# Editing a nanobody against ENY2

The starting design is a 122-residue nanobody (VHH) aimed at the transcription and mRNA export factor ENY2 from Pyroglyphidae. All structures and outcomes here are model predictions, not experimental results.

Target sequence: MNITNIEDEESKFRRDAHRYLIESGERDRLVQILNDKLKTCEWHHNVSICCRELLSEIGVDNINFDSLVEHITPKAKDMVPNDVKSEMVNIIQTTLEKKFNVR

Starting nanobody: QVQLVESGGGLVQAGASLRLSCAASGSSSILDSGVFGWYRQAPGKQRELVAAIFAVNDGTNYADSVKGRFTISRDRAKNMVYLQMNSLKPEDTAVYYCNFMIFEGVRLVHSWGQGTQVTVSS

In silico complex, binder last:
């Protein structure tokens, strides 16, 4: 076996799955499903409060767009309700299992 | 999809007032879920946030350099966002951009207008 240029199977799977989700349109579909689910709860309201508090704490003069994105994105992800997270994980797993026939 | 069109820029003397307008087009559910902002970019400088208004609660934030002089406001019925600029100074000279930010999933994305020039002469 030629070790040079060989990826491990996990790294190859992640790349193949990512490419599939993009090229097939499944990523766009999954994002739309997530958007719809987040509209039915208080997620947008709570994240907006969090974002405004962040701007107040850091100060508008000390923040640019990229820095705001870096600070708010982890918080926004953590604020997704657990039932929504679980539903999205199941949908993603089902989508990948159908394409790649994996566990 | 959100489109933004600014108006109201021009040349004014120091100490004058000017009101910028931003017409937003898009669905009410989208426009009422995001954040409107005014940014400005002076020659040779990076674009900076001047003022923001949060659609969910009408909360506002301002850069220190404009506090007490500028007011951001919104007319929900007309889908208009305004920036009232009082006591203008030459350092306020810039292209002013209307901005709308919203989450797509958990990612923050934004739309920009084309900008309107404000020039304040001494």
């Amino acid at each position: 076996m030629n070790i040079t240029n060989i990826e491990d199977e996990e790294s190859k799977f992640r790349r193949d799955a990512h490419r599939y989700l993009i090229e097939s349109g499944e990523r766009d579909r999954l994002v739309q499903i997530l958007n719809d689910k987040l509209k039915t709860c208080e997620w947008h309201h709570n994240v907006s409060i969090c974002c405004r508090e962040l701007l107040s704490e850091i100060g508008v003069d000390n923040i640019n767009f990229d820095s705001l994105v870096e600070h708010i994105t982890p918080k926004a992800k953590d604020m997704v309700p657990n039932d929504v997270k679980s539903e999205m994980v199941n949908i993603i797993q089902t989508t990948l299992e159908k394409k790649f026939n994996v566990r | 999809q959100v489109q933004l069109v600014e108006s109201g820029g021009g040349l004014v003397q120091a100490g004058a007032s000017l009101r910028l307008s931003c017409a937003a087009s898009g669905s009410s559910s989208i426009l009422d879920s995001g954040v409107f902002g005014w940014y400005r970019q002076a020659p040779g400088k990076q674009r900076e946030l001047v003022a923001a208004i949060f659609a969910v609660n009408d909360g506002t934030n301002y850069a220190d350099s404009v506090k007490g002089r500028f007011t951001i406001s919104r007319d929900r019925a007309k889908n208009m966002v305004y920036l009232q600029m009082n006591s203008l100074k030459p350092e306020d000279t810039a292209v002013y951009y209307c901005n709308f930010m919203i989450f797509e999933g958990v990612r923050l994305v934004h739309s920009w207008g084309q900008g309107t020039q404000v020039t304040v002469s001494s």

Numbering is sequential along each chain, with no antibody scheme applied.

The nanobody sits on a largely helical surface. In CDR3, F103 nestles among target W43, V47, I72 and A76, M101 and H110 lie against target F65, and the G105 backbone hydrogen-bonds to target N35. In CDR2, F54 rests on target S48, C51, R52 and L55, while T60 and N61 hydrogen-bond to target R52 and S56, respectively. Framework L49 and D64 meet the target loop at V60 and D61.

Each design edits the nanobody and is compared with the reference, the best design so far.

## Design 1: G105E

G105E is predicted to weaken binding. The backbone hydrogen bond to target N35 can no longer be assessed, because the variant has no reliable pose. Glycine is small and flexible, so glutamate may crowd the site or strain CDR3.

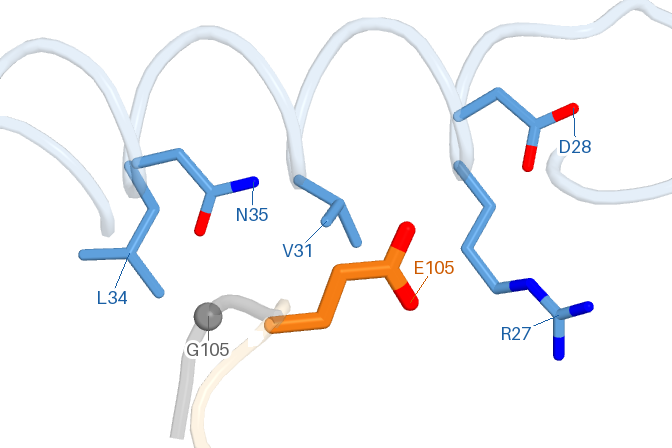
G105E laid onto the reference pose near target V31, L34 and N35, with the old side chain gray, the new one orange and target residues blue. Only one of the repeated predictions is pictured each time, with dashes for its possible hydrogen bonds; the text follows the consensus of the predictions, so the two can differ.

## Design 2: N57L and G105S

With N57L and G105S, the nanobody is predicted to bind much more weakly. N57 in CDR2 only grazes target I49 in the reference, and the variant cannot be placed confidently. Even serine may be too much at 105, though N57L could share responsibility.

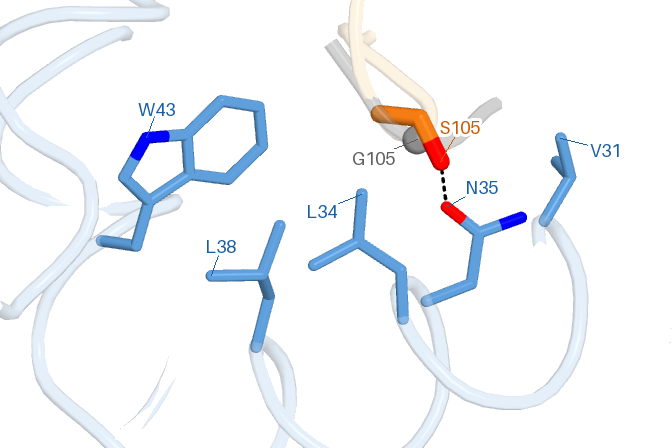
G105S with target L34, N35, L38 and W43.

## Design 3: S33L

S33L is superior by the score. The CDR1 serine just brushes target H44, whereas leucine packs against both H44 and K39 of the target. A longer nonpolar side chain plausibly suits the histidine ring and the lysine's hydrocarbon stem. This design becomes the reference.

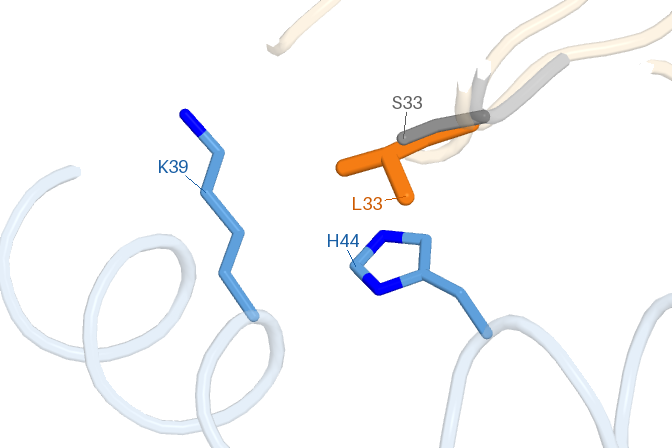
S33L beside target K39 and H44.

## Design 4: L33S and I102V

Together, L33S and I102V are predicted to weaken binding. The restored serine keeps target H44 but loses target K39. Neither residue at 102 in CDR3 makes a lasting contact, so removing the leucine is the likelier cause. L33 stays.

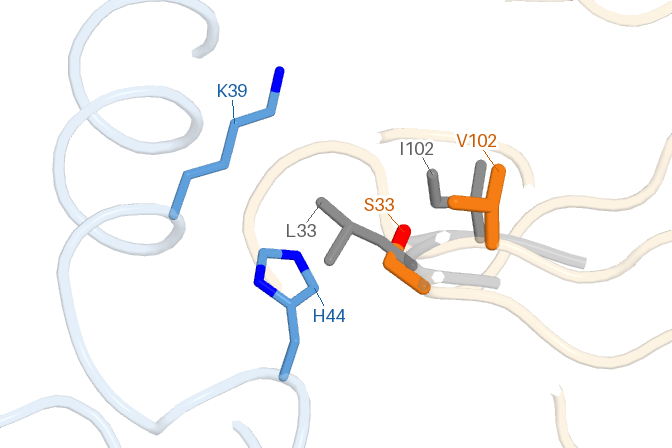
L33S and I102V, with target K39 and H44.

## Design 5: R107S and H110Y

The CDR3 pair R107S and H110Y is predicted to strengthen binding. Serine removes a positive charge near target R27 and makes no stable contact itself. Tyrosine, like histidine, lies against target F65, but offers a larger ring. Nanobody L49 gains target L55 and N61 gains a hydrogen bond to the target R52 backbone, while L108 loses target L68. Less repulsion or better aromatic packing could explain the gain, and both edits enter the reference.

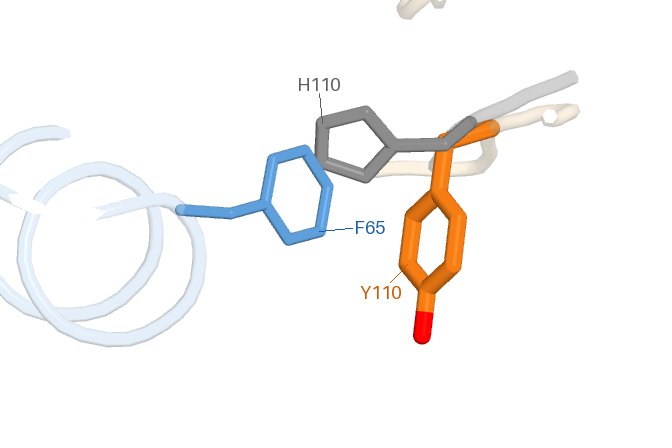
H110Y against target F65.

## Design 6: V56T, G59D and Y110A

Combining V56T, G59D and Y110A gives a design that is inferior by the score. V56 in CDR2 packs against target H45, while the more polar threonine only skims target S48. Alanine at 110 still meets target F65, without a ring. D59 forms a salt bridge with target R52, but nanobody T60 and N61 lose their hydrogen bonds to that arginine. Neither the salt bridge nor L108's renewed contact with target L68 appears to offset the losses.

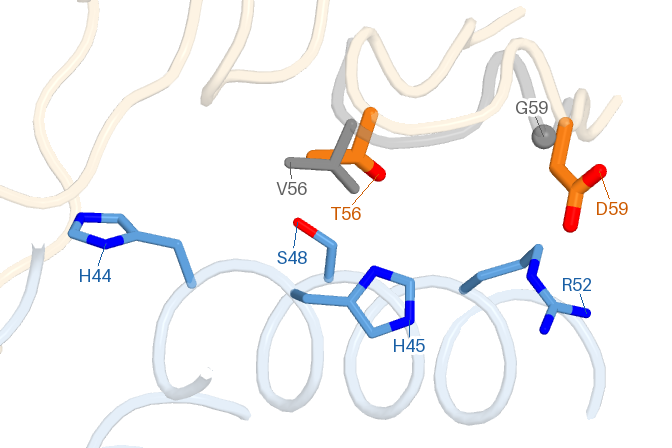
V56T and G59D with target H44, H45, S48 and R52.

## Design 7: N99V and V106E

N99V with V106E is predicted to weaken binding sharply. Position 99 in CDR3 gives up its light touch on target F65, and position 106 moves from target K77 to target N46 as the pose shifts. Nanobody L33, L49 and T60 lose their contacts with target K39, L55 and R52, respectively. Glutamate might seem a natural partner for lysine, but valine may fit better against its nonpolar stem.

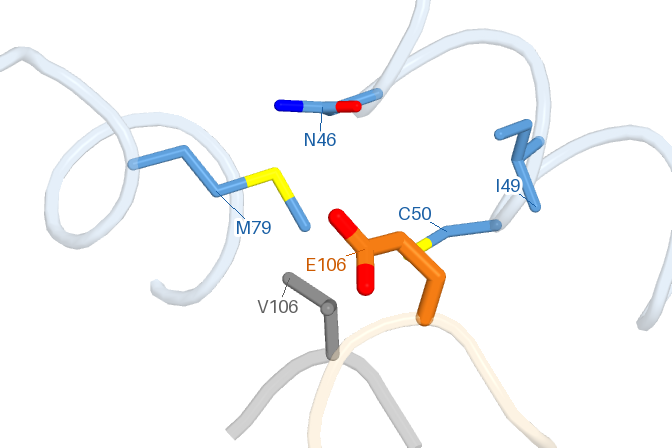
V106E near target N46, I49, C50 and M79, with the old nanobody laid onto the new pose.

## Design 8: G59R, N61P and G105L

The variant carrying G59R, N61P and G105L is predicted to bind far more weakly. No dependable pose emerges, so explanations are tentative. Arginine could repel target R52, proline lacks the amide through which N61 bonds to target R52 and S56, and leucine adds bulk beside target N35.

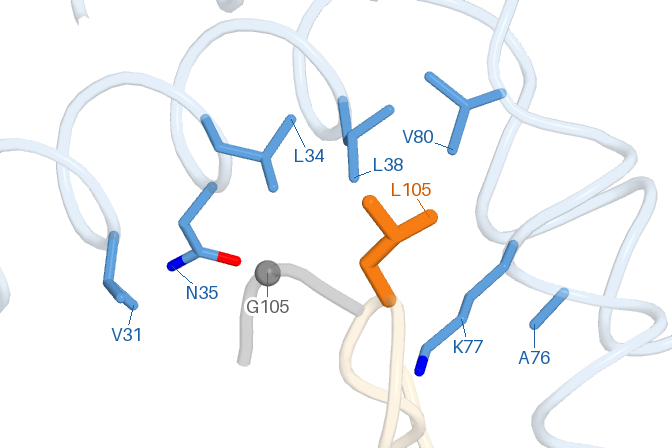
G105L laid onto the reference pose near target L34, N35, L38 and K77.

## Design 9: F103I

F103I alone is far inferior by the score. The reference phenylalanine contacts target W43, V47, I72, T73 and A76, and with isoleucine the pose becomes uncertain. Both residues are hydrophobic, which suggests that this pocket needs the reach and flat shape of a ring.

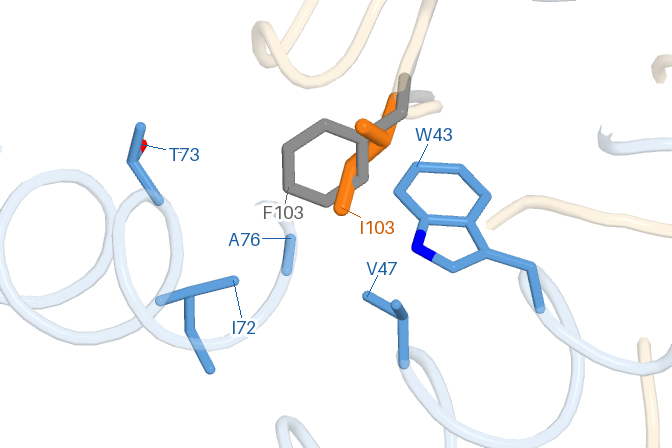
F103I among target W43, V47, I72, T73 and A76.

## Design 10: I30E, G59A and I102V

With I30E, G59A and I102V, the nanobody is predicted to bind more tightly. Position 30 in CDR1 goes from no steady contact to a faint one with target K39, whose charge complements glutamate. Alanine packs against target R52, which glycine hardly reaches, and nanobody N61 now bonds to that arginine's side chain instead of its backbone. V102 stays clear of the target. No edit can be credited alone, and all three pass into the reference.

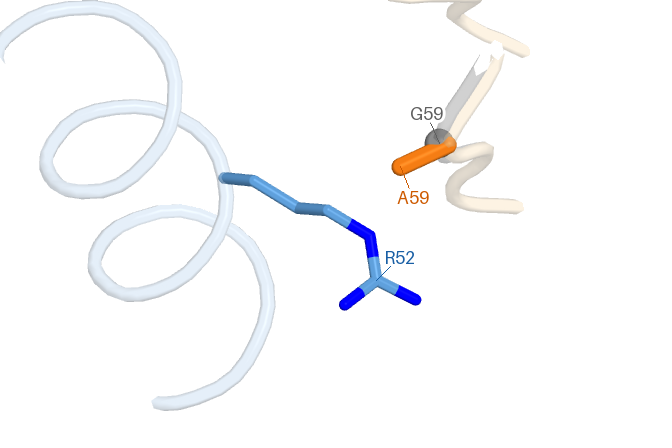
G59A beside target R52.

## Design 11: N99W

A large drop in predicted binding follows N99W. Tryptophan packs against target F65, as asparagine does in the reference, but the surroundings rearrange. Nanobody L49 trades target L55 and V60 for target I63 and F65, M101 gains target F65, and F103 loses target T73. The bulky ring probably displaces packing that already fits.

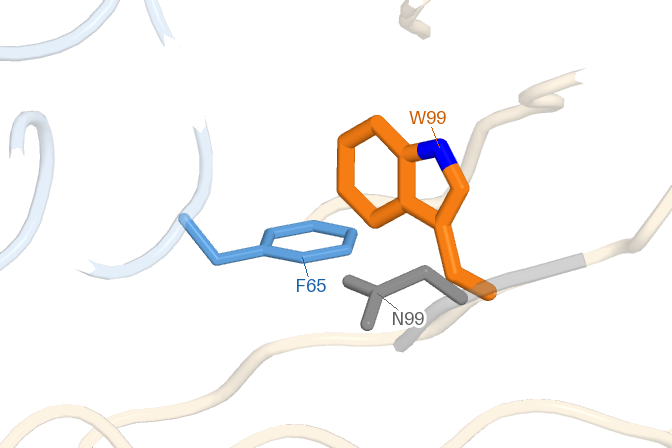
N99W against target F65.

## Design 12: L33W and E104Q

L33W plus E104Q is inferior by the score. Tryptophan touches the same target residues as leucine, K39 and H44. Glutamine in CDR3 drops a charge and grazes target V31 as well as N35. These contacts do not explain the decline.

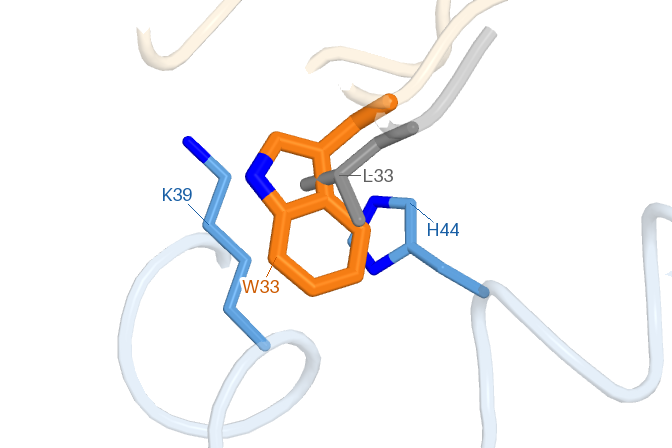
L33W beside target K39 and H44.

## Design 13: L33Y, G105D and L108R

L33Y, G105D and L108R together are predicted to weaken binding greatly. The variant has no trustworthy pose. Aspartate may crowd the site by target N35, arginine replaces leucine's nonpolar contact with target V69 with a charged group, and tyrosine enlarges position 33. Their effects cannot be separated.

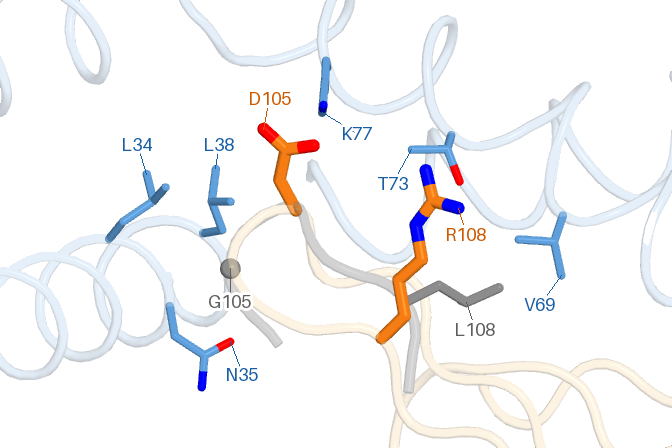
G105D and L108R laid onto the reference pose near target N35, V69 and K77.

## Design 14: L33T and F54L

The design with L33T and F54L is predicted to bind much more weakly. Threonine keeps target H44 and gains a backbone hydrogen bond to target S48, but loses target K39. Leucine at 54 retains target S48 and R52 but no longer reaches C51 or L55, and nanobody L49 also loses target L55. The smaller side chains probably leave these surfaces poorly covered.

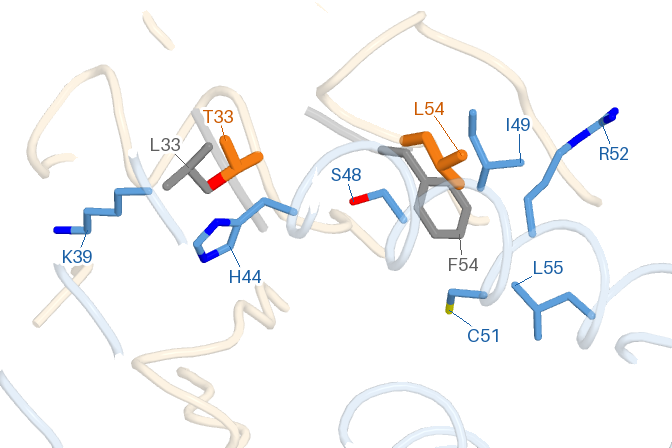
F54L and L33T with target K39, H44, S48, C51, R52 and L55.

## Design 15: G105E and L108F

By the score, G105E with L108F is far inferior. This time a pose holds: E105 keeps the backbone hydrogen bond to target N35 and adds target V31, while F108 reaches target I72 as well as V69. Nanobody M101 gains target F65 as N99 loses it, and F103 loses target V47 and I72. The added bulk may therefore come at the expense of F103's fit.

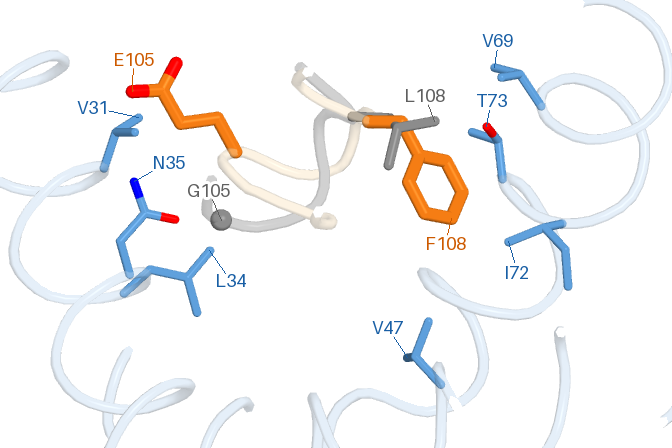
G105E and L108F with target V31, N35, V47, V69 and I72.

## Design 16: A52E, N61S and Y110P

Predicted binding weakens greatly with A52E, N61S and Y110P. The pose is unresolved, leaving only possible causes. Glutamate in CDR2 puts a charge near target L55, serine may be too short to bond to target R52 and S56, and proline removes the ring against target F65.

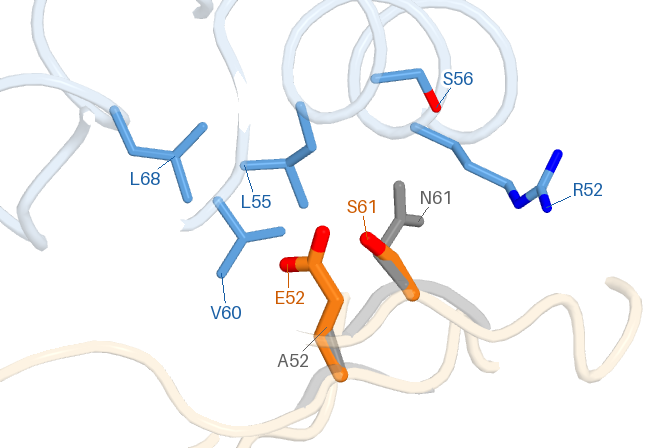
N61S and A52E laid onto the reference pose near target R52, L55 and S56.

## The final design

Design 10 is the best overall, carrying I30E, S33L, G59A, I102V, R107S and H110Y. It is predicted to bind far more tightly than the start, with a confidently modelled interface.

Final nanobody: QVQLVESGGGLVQAGASLRLSCAASGSSSELDLGVFGWYRQAPGKQRELVAAIFAVNDATNYADSVKGRFTISRDRAKNMVYLQMNSLKPEDTAVYYCNFMVFEGVSLVYSWGQGTQVTVSS

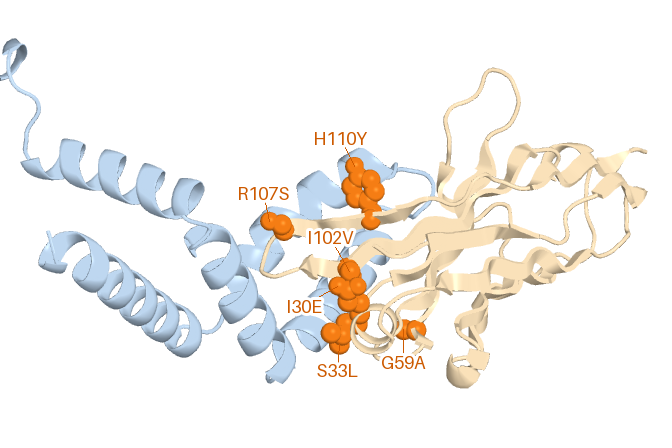
The final complex, with the target pale blue, the nanobody pale orange and side chains that differ from the start as orange spheres.

## What ENY2 wants from a binder

The predictions favor phenylalanine at nanobody 103, in the pocket around target W43 and I72, and glycine at 105 beside target N35. Both have support from single edits, as does leucine at 33 against target K39 and H44. Around target F65, they favor a modest residue such as asparagine at 99 over tryptophan.

Evidence from combined edits is less certain. It favors F54 on the target helix spanning S48 to L55, small A59 against target R52, and N61 hydrogen-bonding to target R52 and S56. It also favors Y110 against target F65, nonpolar V56, V106 and L108, and an uncharged residue at 107 near target R27.

The predictions argue against any side chain at 105, loss of the rings at 54 and 103, charges at nonpolar contacts, and extra bulk that gains one contact by displacing others.